A binder for this site on Listeria carbonic anhydrase faces a mixed chemical problem: it must cover nonpolar side chains while accommodating the lysines, hydroxyl groups and exposed backbone around them.

Target sequence: MKKTIIATALVLGIGTLAGCGTQSSDNTAKKDTAPKQETTVKATPNNEKQVLDWSYSGKTGPSNWGDIKPAYAISKTGKAQSPVKIDTSKTKKDAKITNITYKYQPTSFKLIRKDQMIQATAQPAKGRPDSTINVAGKDYTLKTINIHTPAEHQIDNKKMDAELQLVHTSKDNKTIIISVLVKSGAENKAIGDLTSVVANSTNNKEQPLKTTISTLGLIPTNDKHFTYQGSLTTPATTEGVTWFVYETPITMSTKQLDQLKSKLADNNRPTQPLNERVIYSN

Starting design, a 68-residue minibinder with two helices: ETYAEIIPRLLRRAERIRRAAARDARNDGGGEEAEARRKRTGEALASIAENIQFLREKLEKEQKEEQQ

Computed backbone of the complex, before any changes:
Amino acid sequence: MKKTIIATALVLGIGTLAGCGTQSSDNTAKKDTAPKQETTVKATPNNEKQVLDWSYSGKTGPSNWGDIKPAYAISKTGKAQSPVKIDTSKTKKDAKITNITYKYQPTSFKLIRKDQMIQATAQPAKGRPDSTINVAGKDYTLKTINIHTPAEHQIDNKKMDAELQLVHTSKDNKTIIISVLVKSGAENKAIGDLTSVVANSTNNKEQPLKTTISTLGLIPTNDKHFTYQGSLTTPATTEGVTWFVYETPITMSTKQLDQLKSKLADNNRPTQPLNERVIYSN
Amino acid sequence: ETYAEIIPRLLRRAERIRRAAARDARNDGGGEEAEARRKRTGEALASIAENIQFLREKLEKEQKEEQQ
Repeated sequence: MKKTIIATALVLGIGTLAGCGTQSSDNTAKKDTAPKQETTVKATPNNEKQVLDWSYSGKTGPSNWGDIKPAYAISKTGKAQSPVKIDTSKTKKDAKITNITYKYQPTSFKLIRKDQMIQATAQPAKGRPDSTINVAGKDYTLKTINIHTPAEHQIDNKKMDAELQLVHTSKDNKTIIISVLVKSGAENKAIGDLTSVVANSTNNKEQPLKTTISTLGLIPTNDKHFTYQGSLTTPATTEGVTWFVYETPITMSTKQLDQLKSKLADNNRPTQPLNERVIYSN
Repeated sequence: ETYAEIIPRLLRRAERIRRAAARDARNDGGGEEAEARRKRTGEALASIAENIQFLREKLEKEQKEEQQ
């Protein structure tokens, strides 16, 4: 089922390719297939020194992630990849597996951008508890908020302007991601200064937010949501992730969305086949 | 969405939680699992109250700055 050794055999047959990776021209053979990194620095869309070995366009873009290195192969061979399109007419109701209990605290974040990847790491105030959710009797701690523009998940083919992905892990390293879709509209005060910090971010440099975020304020009022088994949406695209995707978007102003897009434009992975998976709804 | 708009939204979330808890209590057989569920409900409601208080403080600060 997996990629089969075919890719490996091709690599081995073409492993002469490795020996031939444009080498003799010695110079500058600046083939884009050259391993990243060592000889030439590829520019990011922001004309900055690239940090990641993958990107959202070109030879290291999403359709090629599985070819960058073995650790990323599941992006091509996996059967439970994310994001997906959710067809609401094909979901199955299940109140128990869709039940989420929130114990969120207002908290601060520190943000790092690596090229077009954004991660805001939760920084609870000293002496304050972590924000958690409980799903099926088990606690998961909020670790990060990741951001994509435009949104990665689609519900009934609607493409939203952004997606907030609230990443949680349990003590035994299981992962739950809550997806909150965003459309243009009224300013969102719950997000604090996060969009401004993104817009002013220095690549690969950690920067704290100035404000505490009401993380519970980011969760839509309409409780309708879906759950399915998927993956991270950036390399290594590791599977075993439980997703919860809210149907109703929150809003951000055009200014807030422009701030995100100034550094994150088109950092969305294309939707992946659902395959044999079932999407449940509450 | 302004701070003033988020607060009633969180109050509605609390009401949904209270209604679900009342439903569960009518069907609850007791035991360790039922007690854990009640504790989680209480913690969720306390968390909502803390978030509402935080937002009220932000709203008050914002309104004072607008008056200056």

All structures and binding effects described here are computed by a structure prediction model, and none is measured in the laboratory.

The first candidate, Asn51→Val, counts as a heavy loss for predicted binding. In the starting design, Asn51 on binder helix 2 hydrogen-bonds to target Ser214 and the Tyr104 backbone while resting against Pro106 and Leu216. With valine, no reliable bound arrangement emerges. A short, branched side chain that cannot hydrogen-bond probably suits this partly polar spot poorly, and the starting design remains the running best.

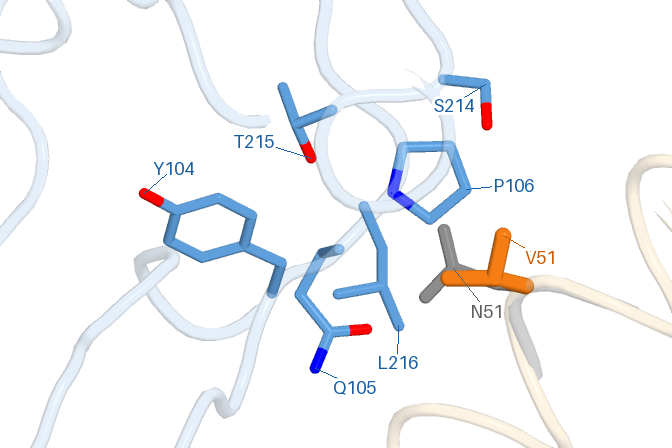
Binder Asn51→Val is shown near target Tyr104, Pro106, Ser214 and Leu216, with the old side chain gray, the new one orange and target residues blue. Throughout, dashed lines are the polar contacts of just the one model drawn; the description keeps to bonds found in a majority of the models.

The status of Arg12→Trp is predicted affinity roughly retained from the running best. Arg12 on binder helix 1 only grazes target Thr221, whereas the broad indole lies against it. However, binder Arg16 loses its hydrogen bond to the Thr221 backbone, and binder Ile48 loses contact with target Leu216. These changes may cancel, and the edit is not kept.

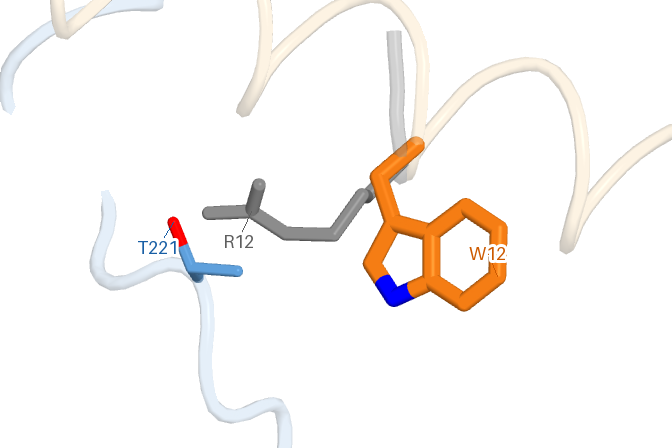
Binder Arg12→Trp is shown beside target Thr221.

Once Ser47→Tyr is in the sequence, affinity is expected to be essentially unchanged. Serine on binder helix 2 contacts target Lys103, and tyrosine extends that contact to Tyr104 and Gln105. Covering more surface brings no evident benefit, for reasons the contacts do not reveal, so serine stays.

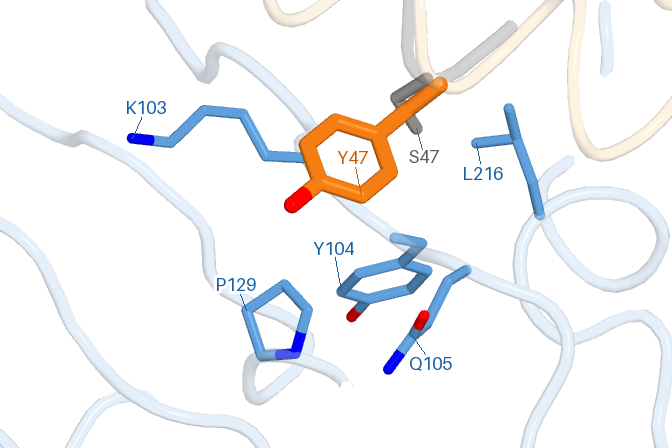
Binder Ser47→Tyr is shown with target Lys103, Tyr104 and Gln105.

Under Tyr3→Glu, the modelled interface becomes weaker. Tyr3, near the start of binder helix 1, leans against target Lys189, and the glutamate candidate cannot be placed with confidence. Although glutamate could in principle pair with the lysine's charge, a ring against its hydrocarbon stem may be worth more. The edit is dropped.

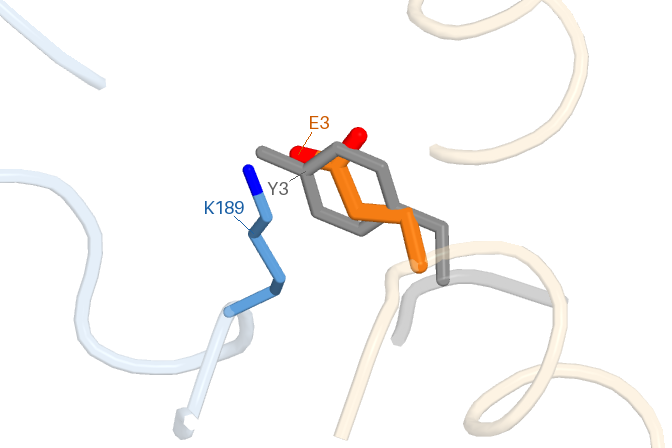
Binder Tyr3→Glu is shown beside target Lys189.

What Glu1→Ser/Thr2→Ser/Ile6→Thr/Glu62→Arg produces is much weaker predicted binding. In the running best, binder Glu1 forms backbone-to-backbone hydrogen bonds with target Glu187 and Lys189, which binder Thr2 only brushes. Binder Ile6 covers target Ala190, and binder Glu62 forms a salt bridge with Lys189. The candidate has no dependable placement and is discarded. Putting a positive charge near the lysine and a polar group near the alanine could both hurt, but no edit is isolated.

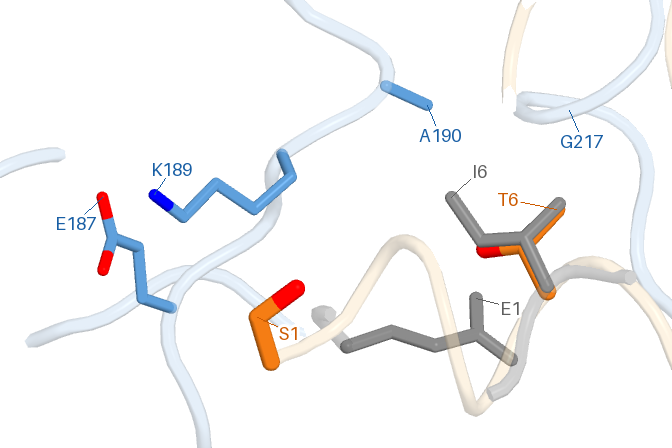
Binder Glu1→Ser/Ile6→Thr is laid onto the earlier design's pose, near target Glu187, Lys189 and Ala190.

Arg16→Tyr/Arg40→Met/Ala44→Val/Ser47→Asp counts as a loss for predicted binding. Beforehand, binder Arg16 and Arg40 hydrogen-bond to the target's Thr221 backbone and Asn134, respectively. Binder Ala44 skims target Thr101 and Tyr102, and binder Ser47 meets target Lys103. Afterwards, the complex is too uncertain to assign contacts. Removing the arginine donors is one possible cause among several, and none of these edits is kept.

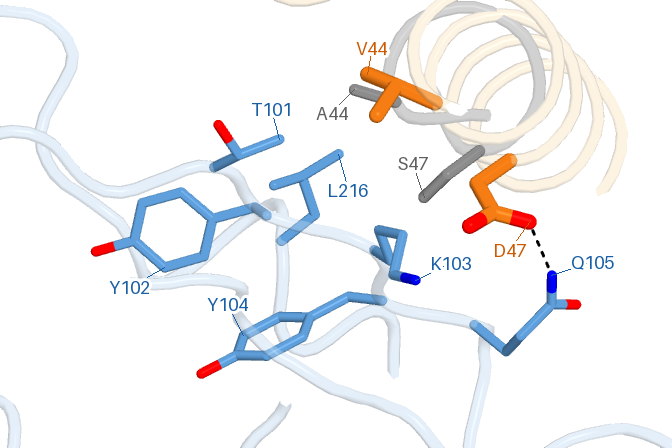
Binder Ala44→Val/Ser47→Asp is shown with target Thr101, Tyr102, Lys103 and Tyr104.

The status of Thr2→Arg/Ser47→Leu/Ile48→Thr/Phe54→Asn is predicted affinity greatly diminished versus the running best. Besides altering the lightly engaged Thr2 and the serine facing target Lys103, this candidate replaces two hydrophobic residues on binder helix 2. Ile48 lies against target Leu216, and Phe54 against target Pro106, Thr212 and Ser214. No convincing complex forms, plausibly because smaller polar groups cannot supply that packing, although the individual effects cannot be separated. The starting design stands.

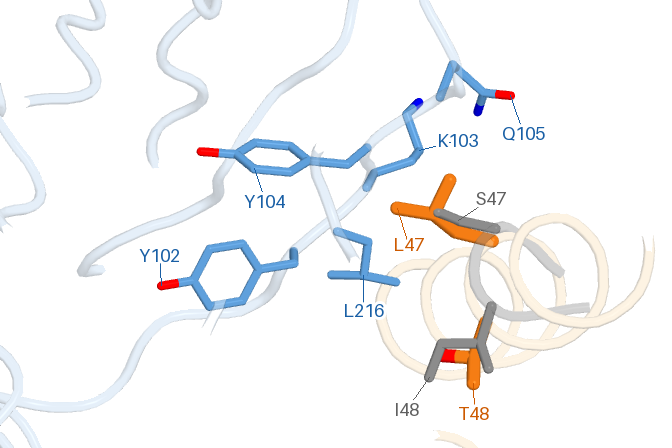
Binder Ser47→Leu/Ile48→Thr is laid onto the earlier design's pose, near target Lys103, Tyr104 and Leu216.

Once Tyr3→Phe is in the sequence, affinity is predicted to be higher. The ring still rests on target Lys189, now without its hydroxyl. Elsewhere, binder Glu50 gains a hydrogen bond to target Gln105, while binder Arg40 loses one to target Asn134. Together with the glutamate result, this suggests that position 3 prefers a nonpolar ring, though the contacts do not show why the hydroxyl is a burden. This candidate becomes the running best.

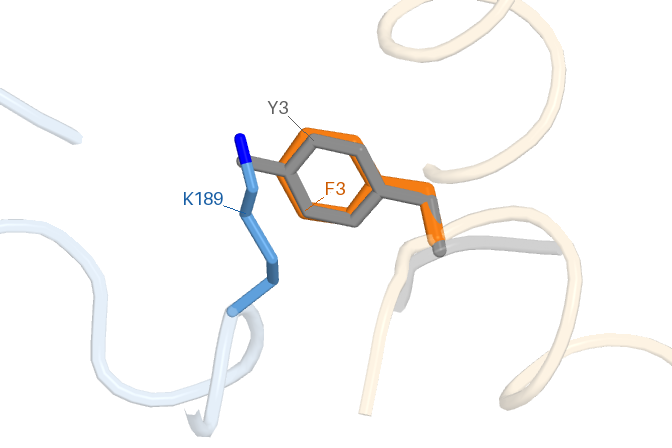
Binder Tyr3→Phe is shown beside target Lys189.

Under Asn51→His, the computed interface becomes stronger. Histidine gives up the asparagine's hydrogen bond to the target Tyr104 backbone and instead bonds to Ser214 and the backbones of Thr215 and Leu216. Its ring contacts two target segments, Tyr104 to Pro106 and Ser214 to Leu216, and binder Arg13 also settles against Leu216. Imidazole appears to combine a flat packing surface with the polar atoms that valine lacks. The edit is carried forward alongside Phe3.

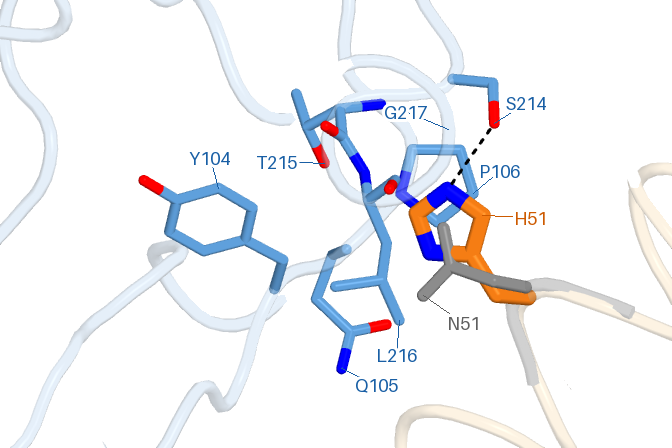
Binder Asn51→His is shown with target Tyr104, Gln105, Pro106, Ser214, Thr215 and Leu216.

What Glu1→Ala/Ile6→Leu/Arg12→Glu/Glu50→Ile produces is tighter predicted binding. Binder Ala1 retains the backbone hydrogen bonds to target Glu187 and Lys189, and binder Leu6 still covers target Ala190. Binder Glu12 reaches target Thr221, whereas the arginine had no lasting contact. Binder Ile50 rests on target Pro106, replacing the glutamate's faint contacts with Gln105 and Arg128.

Elsewhere, binder Arg13 gains contact with target Ile219 and binder His51 a hydrogen bond to target Thr215, while binder Arg9 loses its hydrogen bonds to the target. Nonpolar cover for the proline may contribute, but the credit belongs to the set, which becomes the running best.

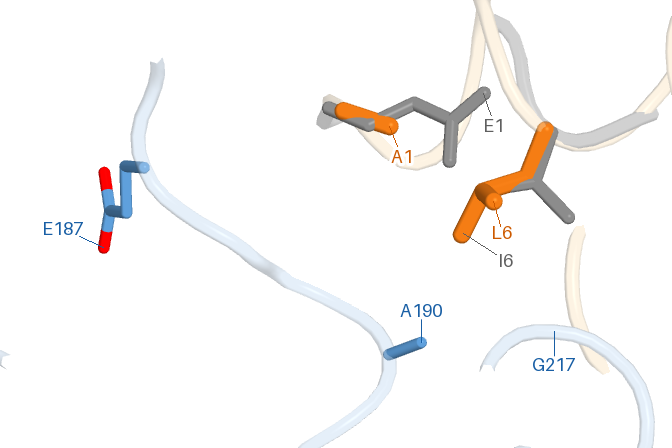
Binder Glu1→Ala/Ile6→Leu is shown with target Glu187, Ala190 and Gly217.

Ala1→Glu/Arg16→Lys/Arg26→Ala/Ala44→Gly counts as a setback for predicted binding. Binder position 1 keeps its backbone bonds, position 26 has no persistent target contact in either form, and position 44 remains marginal. Lys16 merely brushes target Thr221, losing the arginine's hydrogen bond to its backbone. Binder Arg9 regains a bond to Thr221, but binder Arg13 leaves target Leu216 and Ile219. The lost contacts or glycine's tendency to loosen helices could be responsible, and the set is rejected.

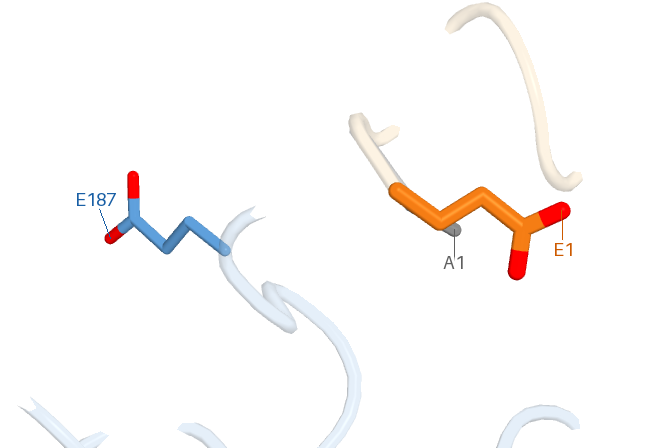
Binder Ala1→Glu is shown beside target Glu187.

The status of Phe3→Ser/Glu12→Tyr/Glu43→His/Phe54→Val is computed affinity sharply reduced versus the running best. The candidate removes the binder rings facing target Lys189 and the Pro106, Thr212 and Ser214 patch. It also replaces the glutamates that contact target Thr221 and form the salt bridge with target Lys103. No trustworthy binding mode remains. Lost aromatic packing and charge pairing are plausible causes, though neither is tested alone, and the edits are discarded.

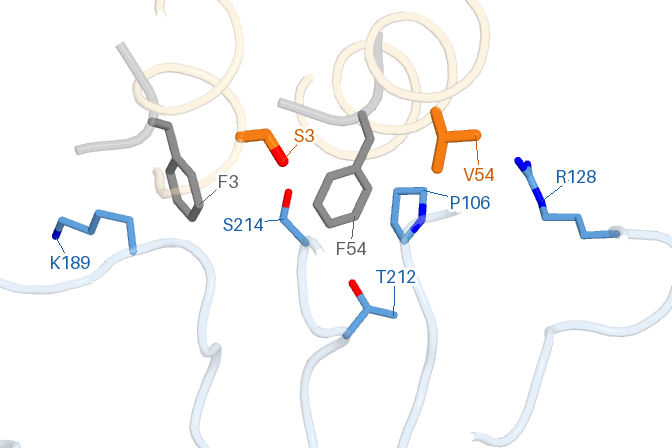
Binder Phe3→Ser/Phe54→Val is shown with target Pro106, Lys189, Thr212 and Ser214.

Once Ile48→Leu is in the sequence, predicted affinity is about the same. Either isomer sits against target Leu216. Binder Leu6 gains contact with target Gly217, and binder His51 adds a hydrogen bond to target Ser214 and contact with Thr215. Meanwhile, binder Arg13 loses its packing against target Leu216 and Ile219, as does binder Ile50 against target Pro106. The exchange appears even, so isoleucine stays.

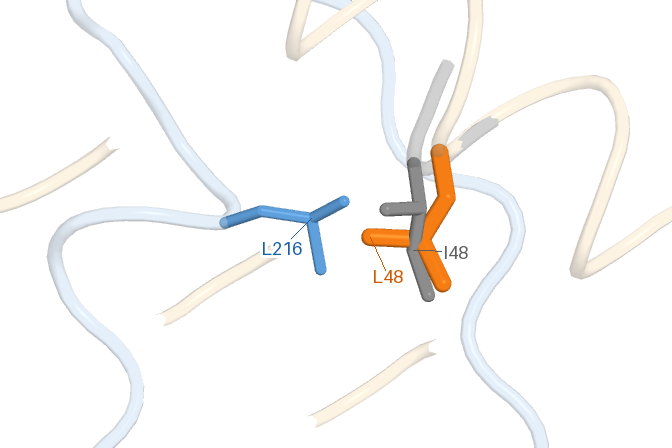
Binder Ile48→Leu is shown beside target Leu216.

Under His51→Trp, the modelled interface becomes far weaker. Tryptophan packs against the same target residues as histidine, but trades the hydrogen bonds with Thr215 and the Leu216 backbone for one to the Tyr104 backbone. Binder Phe54 loses contact with target Ser214, while binder Leu6 reaches target Gly217. Asparagine also bonds to Tyr104, so the switch may not explain the whole drop, and the bulkier indole may also crowd its neighbors. Histidine is retained.

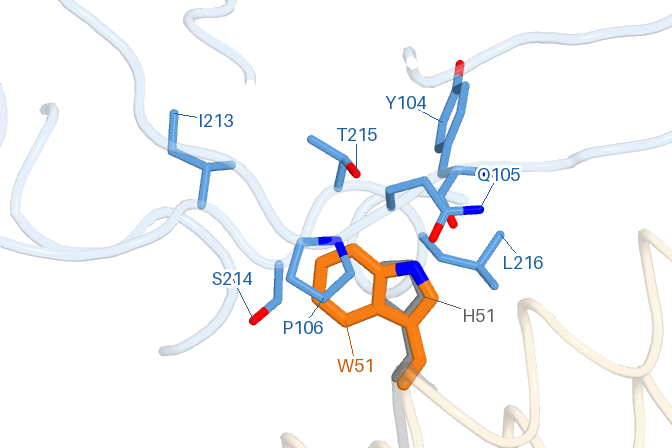
Binder His51→Trp is shown with target Tyr104, Pro106, Ser214, Thr215 and Leu216.

The best design overall carries Glu1→Ala/Tyr3→Phe/Ile6→Leu/Arg12→Glu/Glu50→Ile/Asn51→His. It is predicted to bind far better than the starting design, with a confidently modelled interface.

Final sequence: ATFAELIPRLLERAERIRRAAARDARNDGGGEEAEARRKRTGEALASIAIHIQFLREKLEKEQKEEQQ

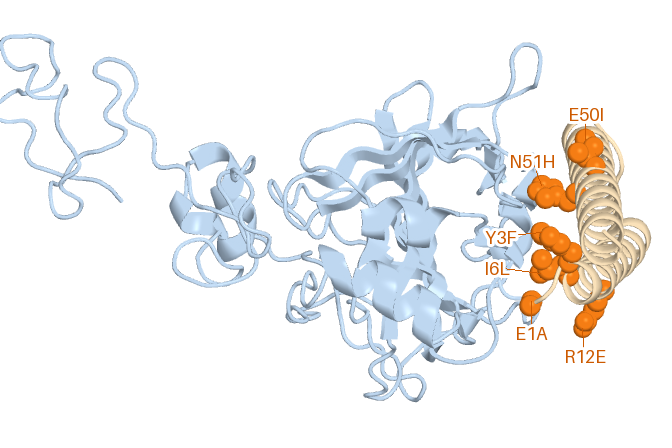
The whole final complex is shown with the target pale blue, the binder pale orange and side chains that differ from the start as orange spheres.

For this target, the predictions most clearly favor histidine at binder position 51, a compact hydrogen-bonding ring between the target's Pro106 and Leu216 segments, and phenylalanine at position 3 against target Lys189. Each is supported by a single edit. At binder position 48, isoleucine and leucine serve about equally against target Leu216.

Grouped edits give less certain support to nonpolar side chains at binder position 6 against target Ala190 and position 50 against target Pro106, and to an aromatic ring at position 54. They are also consistent with keeping binder Arg16 at the target Thr221 backbone, and binder Glu43 and Glu62 opposite target Lys103 and Lys189. Binder position 1 bonds through its backbone, for which alanine suffices.

The predictions disfavor valine or tryptophan at binder position 51, glutamate at position 3, and sets of edits that strip away hydrophobic contacts or charge pairs. Tryptophan at position 12 and tyrosine at position 47 add local contact without a predicted gain, suggesting that matching size and polarity to each spot matters more here than adding bulk.